# Fitting a nanobody loop to a DUF2786 domain protein

How do you grip a surface that is part helix and part exposed β-strand? On this DUF2786 domain-containing protein from Laribacter hongkongensis, the strand offers backbone hydrogen bonds, while the neighbouring side chains range from greasy to charged. A binder has to satisfy both at once.

Target sequence: MDKQSAIDKIRKCLALSQSANEHEAAAALRQARSLMEKFSISDMEMLASGVSESSAKAGAKNRPANWEAALADTVSQAFDCQLVFVSGWRDGHWHFIGHGAAPEVAQYAFAVLLRQARKSRAAFMQAECKRLKTASKTRRADLFCVAWVRAIQRQVQQFAGTPVDSPA

Starting nanobody: QVQLQESGGGLVQAGGSLRLSCAASGSIRSDNRMGWYRQAPGKQRELVAAITTGGSTNYANSVKGRFTISRDNAANTVYLQMNSLKPEDTAVYYCNVRQKSPMRFYYEYWGQGTQVTVSS

Numbering is sequential along each chain, with no antibody scheme. Nothing here is measured: the structures are predicted, and each outcome comes from comparing how those modelled interfaces score.

The nanobody, our first lead, sets its CDR3 loop against the target's strand at Leu83 to Ser87 and helix at Ala69 to Gln77. Replacements always refer to the binder.

## Step 1: Arg104Lys, Phe105Val, Tyr106Ile, Tyr107Trp

Arg104 forms a salt bridge with the target's Asp73 and touches Gln77, while Phe105 nestles among target residues Ala69, Leu83, Phe85 and Trp94. Tyr106 pairs its backbone with the target strand, and Tyr107 rests on the target's Pro64 and Phe85.

Predicted binding is far weaker, with no reliable placement of the binder. Shrinking Phe105 plausibly leaves a hydrophobic gap, but any of the four changes could contribute.

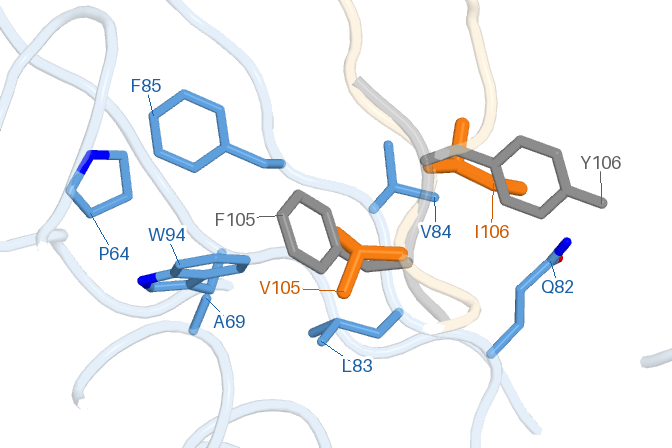
Phe105Val and Tyr106Ile near target Ala69, Leu83, Phe85 and Trp94, with old side chains gray, new ones orange and the target blue. Dashes in these pictures mark polar contacts in a single prediction; only those that persist from model to model count as bonds in the text.

## Step 2: Glu108Met

Glu108 lies against the target's Val84 and Val86 and makes a backbone hydrogen bond with Phe85.

The variant scores below the current lead, and its position on the target is uncertain. Methionine looks like a reasonable neighbour for two valines, so greasiness alone is apparently not enough.

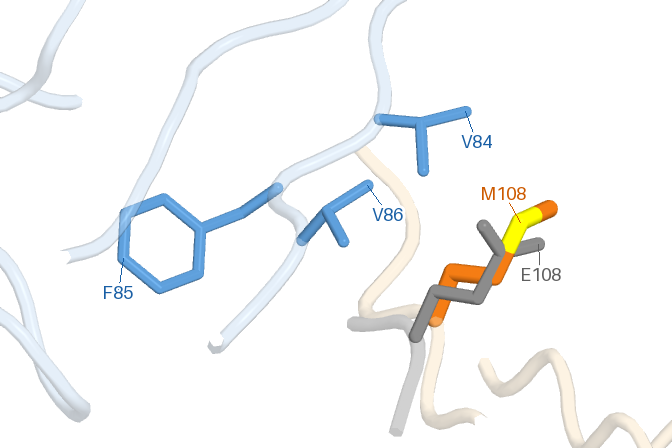
Glu108Met beside target Val84, Phe85 and Val86.

## Step 3: Arg104Asp, Phe105Tyr, Tyr106Phe, Tyr109Phe

These replacements affect the salt bridge to target Asp73, the ring in the hydrophobic patch, a strand-pairing residue and Tyr109, which touches target Ser87.

The calculation strongly disfavors the set and yields no dependable complex. Asp104 could repel the target's Asp73, and Tyr105 could push a hydroxyl into nonpolar surroundings, though neither effect is isolated.

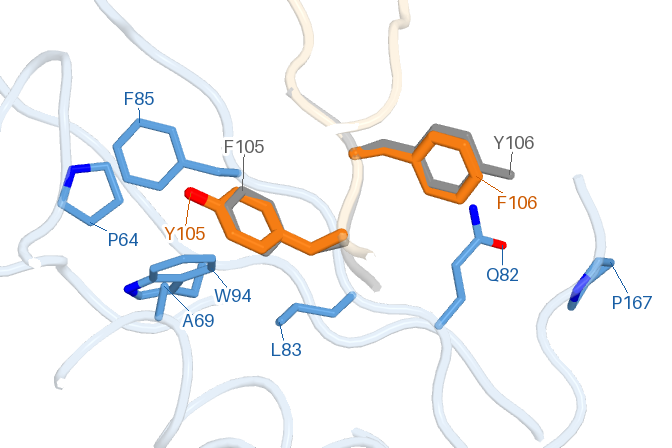
Phe105Tyr and Tyr106Phe near target Ala69, Leu83, Phe85 and Trp94.

## Step 4: Arg104His

Here the arginine that reaches the target's Asp73 and Gln77 is replaced on its own.

Predicted binding is about the same, so the starting design remains the lead. His104 touches and hydrogen-bonds to both residues, while Tyr107 loses contact with target Pro64. Hydrogen bonds seem able to stand in for the salt bridge here.

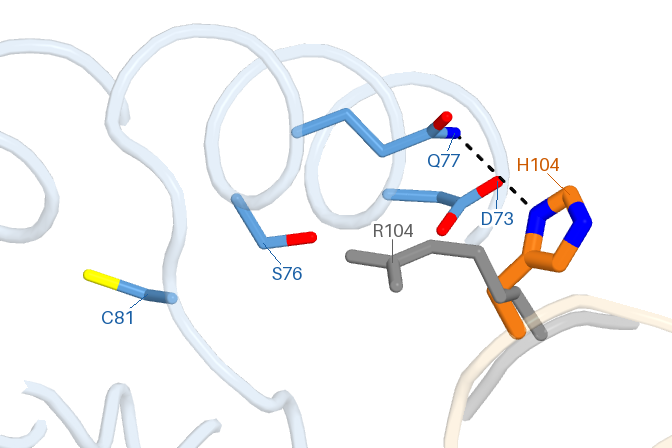
Arg104His next to target Asp73 and Gln77.

## Step 5: Tyr106Asp

Tyr106 engages the target's Leu83 and Phe85 through backbone hydrogen bonds, with no steady contact from its ring.

This design is predicted to bind more tightly and becomes the current lead. Asp106 keeps the same backbone bonds, and Arg104 stops packing against target Gln77, holding it by a hydrogen bond. The ring is evidently dispensable, but the contacts do not explain the gain.

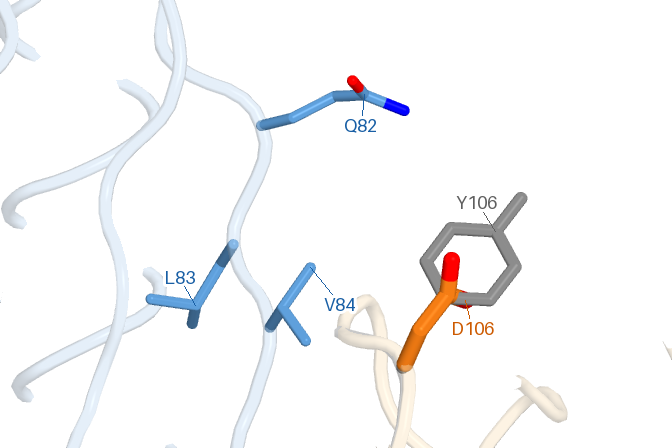
Tyr106Asp alongside target Gln82, Leu83 and Val84.

## Step 6: Arg98Leu, Arg104Gly, Asp106Ala, Tyr109Lys

Arg98 grazes the target's Val84 and Ile97. Arg104 bonds to target Gln77, Asp106 pairs with the strand, and Tyr109 leans on target Ser87.

The combination scores far below the lead and has no trustworthy binding position. Glycine removes a hydrogen-bonding side chain and may loosen the loop, although the other three replacements could matter as much.

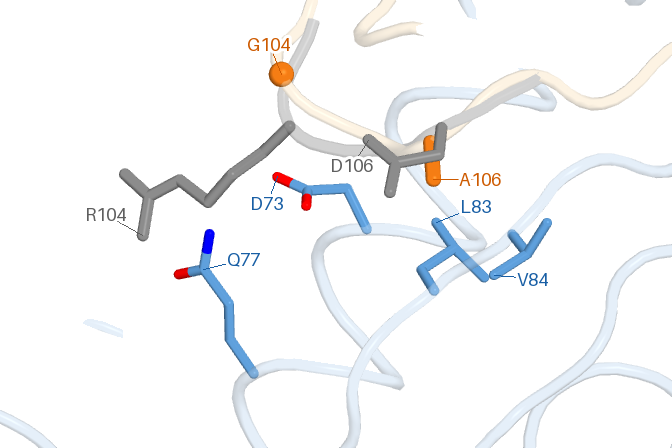
Asp106Ala and Arg104Gly near target Asp73, Gln77, Leu83 and Val84.

## Step 7: Arg29Ser, Ser56Asp, Arg98Leu, Asp106Tyr

Arg29 in CDR1 and Ser56 in CDR2 make no lasting contact with the target. Arg98 sits at the fringe of the interface, and Asp106 bonds to the backbone of target Leu83 and Phe85.

Predicted binding is weaker. The binder shifts: Tyr106 keeps the strand bonds, Leu98 brushes only target Val84, and Arg104 packs against target Gln77 again. Undoing step 5 probably accounts for some of the loss.

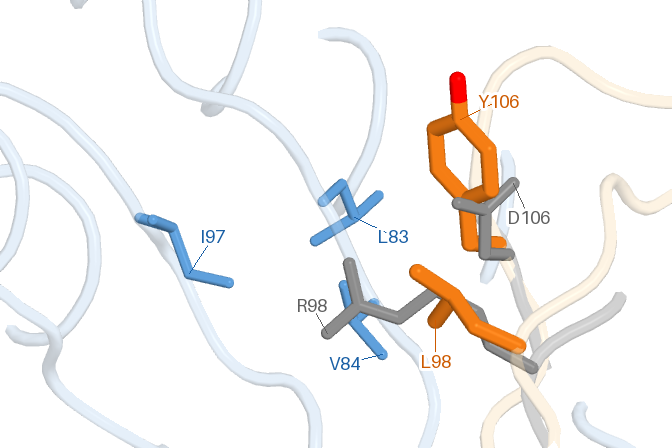
Asp106Tyr and Arg98Leu near target Leu83, Val84 and Ile97.

## Step 8: Glu108Val

In the current lead, Glu108 covers the target's Val84 and Val86, and its backbone bonds to Phe85 and Ser87.

The calculation disfavors this replacement. Val108 preserves all those contacts, and Arg104 gains packing on target Gln77, but Tyr107 slips off target Pro64. Valine usually suits a β-strand, and these small shifts give no clear reason for the drop.

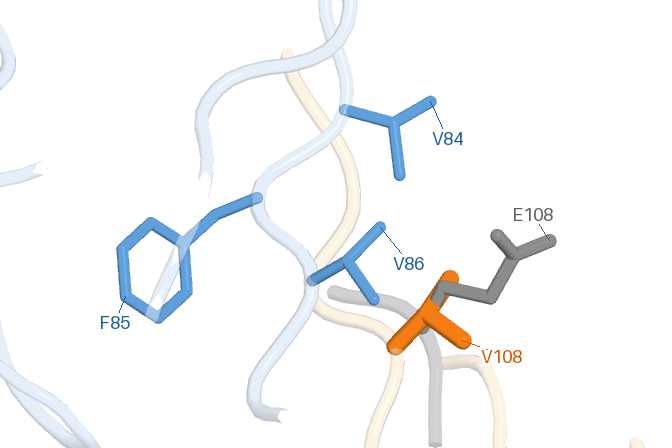
Glu108Val against target Val84, Phe85 and Val86.

## Step 9: Arg104His

Histidine is tried again, now with Asp106 present and with Arg104 hydrogen-bonded to the target's Gln77.

The variant is predicted to bind more weakly. His104 touches and bonds to target Asp73 but misses Gln77. In step 4 it reached both, which suggests that its value depends on how the rest of the loop positions it.

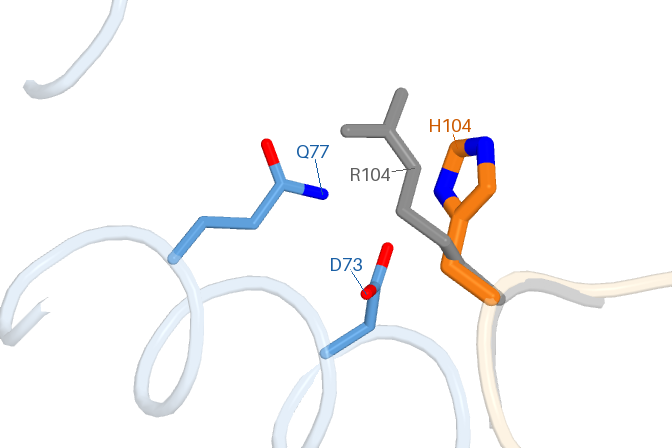
Arg104His facing target Asp73 and Gln77.

## Step 10: Ser56Asp, Asn58Asp, Arg98Leu, Asp106Tyr

Ser56 and Asn58 in CDR2 have no steady target partners. Arg98 skims target Val84 and Ile97, and Asp106 pairs with the strand.

This set scores far below the lead. Tyr106 keeps the backbone bonds and adds contact with target Val84, but Arg104 loses its bond to target Gln77 and Tyr107 leaves target Pro64. Those losses may outweigh the added packing. The two new aspartates make no steady contact, so their role is unclear.

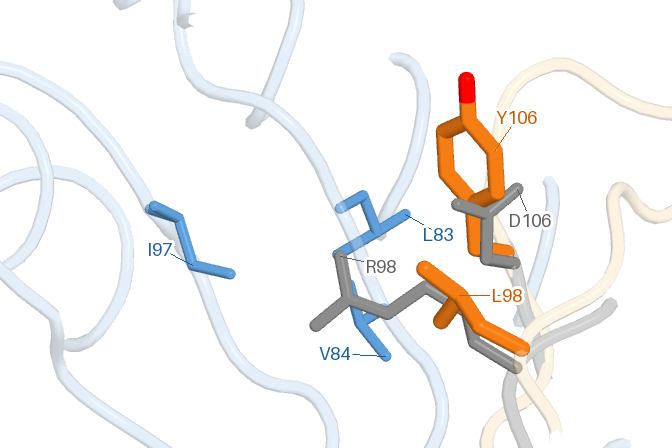
Asp106Tyr and Arg98Leu beside target Leu83, Val84 and Ile97.

## Step 11: Arg104Phe, Phe105Leu, Tyr107Leu, Tyr109Asp

Arg104 bonds to target Gln77, and the three aromatic residues cover the target's hydrophobic patch, Pro64 and Ser87.

Predicted binding is much weaker, and the model cannot settle on an arrangement. Leucines may be poor substitutes for flat rings around target Phe85, and the Phe104 side chain cannot make the hydrogen bond. The individual costs cannot be separated.

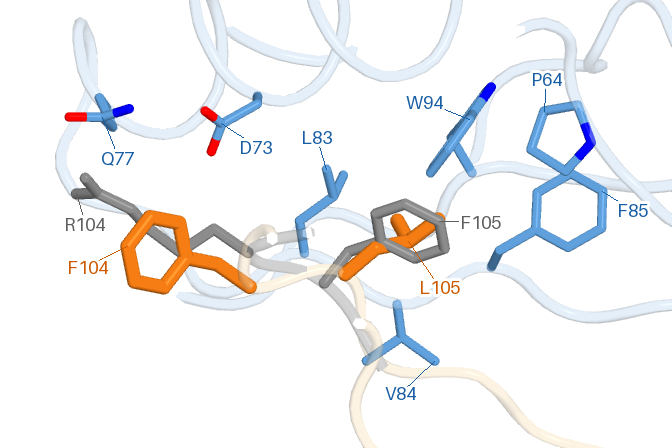
Phe105Leu and Arg104Phe, laid onto the earlier design's pose, near target Asp73, Gln77, Phe85 and Trp94.

## Step 12: Arg29Pro, Lys100Arg, Arg104His, Glu108Val

Arg29 and Lys100 have no regular contact with the target. Arg104 bonds to its Gln77, and Glu108 lies over its Val84 and Val86.

The calculation favors this design, and all four replacements pass into the new lead. His104 now touches and bonds to target Asp73 and Gln77, adding a backbone bond to Asp73, while Val108 keeps the strand contacts. The binder's Val2 gains a backbone bond to target Asn62, Met103 reaches target Asp73, and Tyr107 moves from target Pro64 to Arg63.

His104 and Val108 each scored below the same lead when tried alone, so the benefit seems to depend on the combination. Pro29 and Arg100 still make no steady contact, but might help shape the loops.

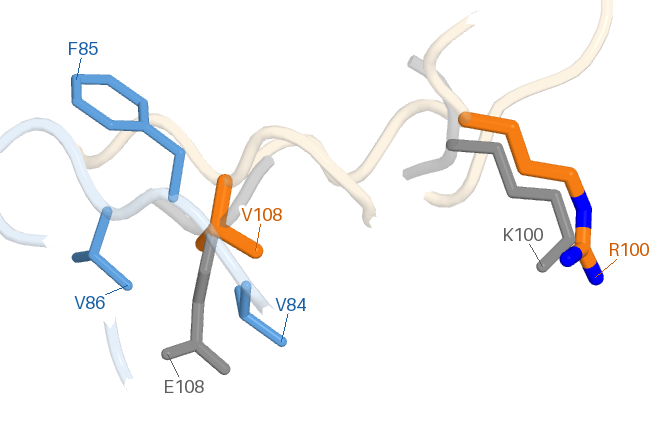
Glu108Val and Lys100Arg, with target Val84, Phe85 and Val86.

## Step 13: Tyr107Glu

Tyr107 now packs against the target's Arg63 and Phe85.

The variant is predicted to bind far more weakly. Glu107 only brushes target Phe85 and forms no salt bridge with Arg63. Asp106 picks up target Val84, but the binder's Gln1 loses target Asn62, and Met103 and the His104 backbone let go of target Asp73. The ring probably supplies a broad surface that steadies the whole interface.

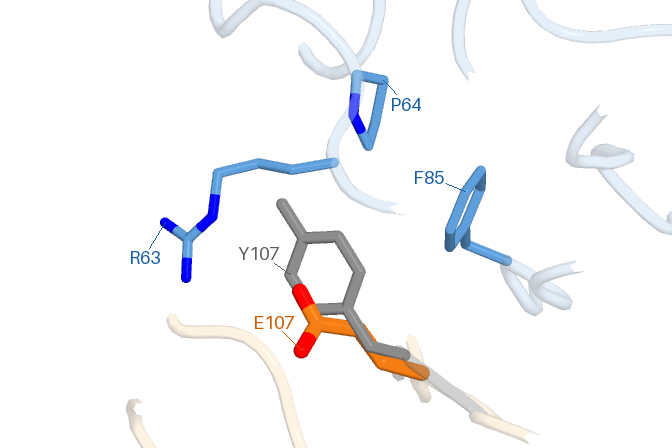
Tyr107Glu near target Arg63, Pro64 and Phe85.

## Step 14: Met34Arg

Met34 belongs to CDR1 and makes no consistent contact with the target.

Predicted binding is essentially unchanged, and the lead keeps its methionine. Arg34 finds no partner either, as expected away from the interface. This does not show whether the nanobody's fold would tolerate the charge.

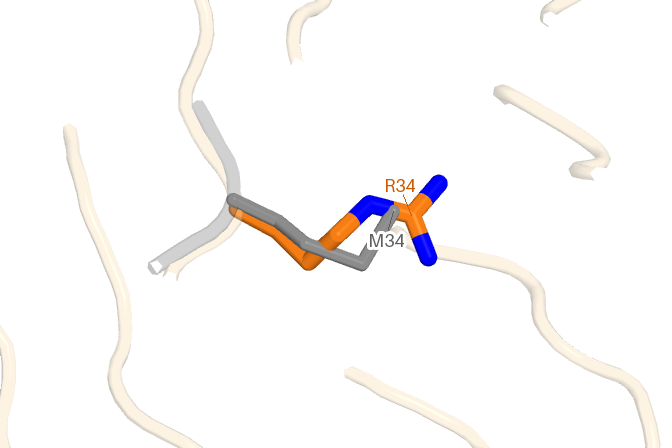
Met34Arg, with no target residue close enough to be drawn.

## Step 15: Phe105Ser

Phe105 fills the space between the target's Ala69, Leu83, Phe85 and Trp94.

Serine is heavily disfavored by the calculation, and no convincing complex remains. A small polar side chain presumably leaves that patch unfilled. As a lone replacement, this is the clearest evidence that the phenylalanine anchors the loop.

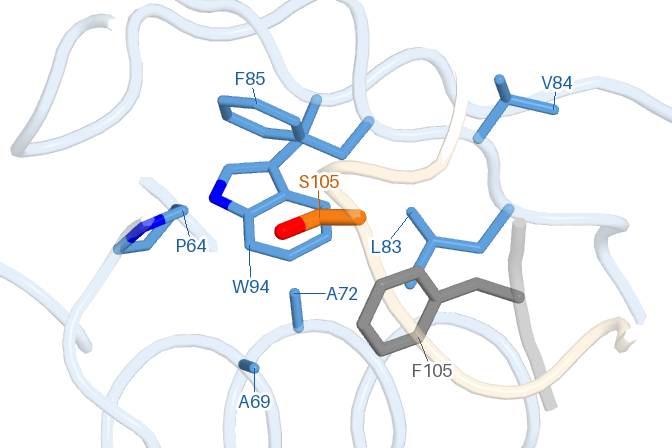
Phe105Ser, laid onto the earlier design's pose, among target Ala69, Leu83, Phe85 and Trp94.

## What this target wants

The best design comes from step 12 and carries Arg29Pro, Lys100Arg, Arg104His, Tyr106Asp and Glu108Val. Its predicted binding is far stronger than the starting design's, though the modelled interface is only moderately confident.

Final sequence: QVQLQESGGGLVQAGGSLRLSCAASGSIPSDNRMGWYRQAPGKQRELVAAITTGGSTNYANSVKGRFTISRDNAANTVYLQMNSLKPEDTAVYYCNVRQRSPMHFDYVYWGQGTQVTVSS

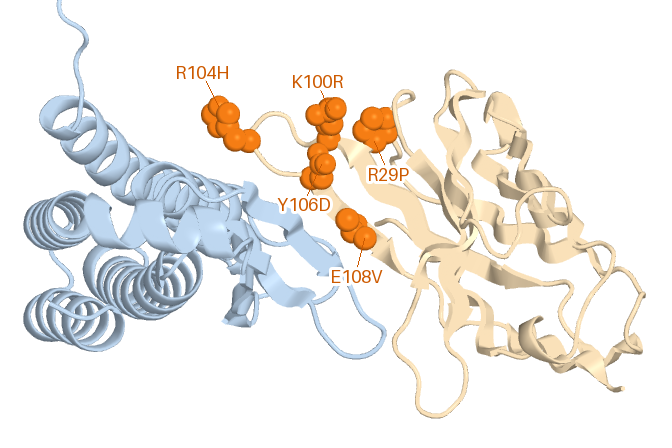
The final complex, with the target pale blue, the binder pale orange and side chains that differ from the start as orange spheres.

The predictions favor a CDR3 that pairs with the target strand through the backbone of positions 106 and 108, secured by two aromatic side chains. Keep Phe105 in the hydrophobic patch and Tyr107 against target Arg63 and Phe85. Aspartate is preferred to tyrosine at 106. Position 104 appears to want hydrogen bonds to target Asp73 and Gln77, from arginine or a well-placed histidine, while 108 takes glutamate or, in the right combination, valine.

Around this core, Met103 covers the target helix, Tyr109 meets target Asn62 and Ser87, and the framework touches target Asn62 and Trp89, though none of these contacts is tested alone. The calculations argue against serine at 105, glutamate at 107, methionine at 108 and replacing several of the loop's aromatic residues at once. They also favor judging His104 and Val108 in context, since neither improves predicted binding by itself.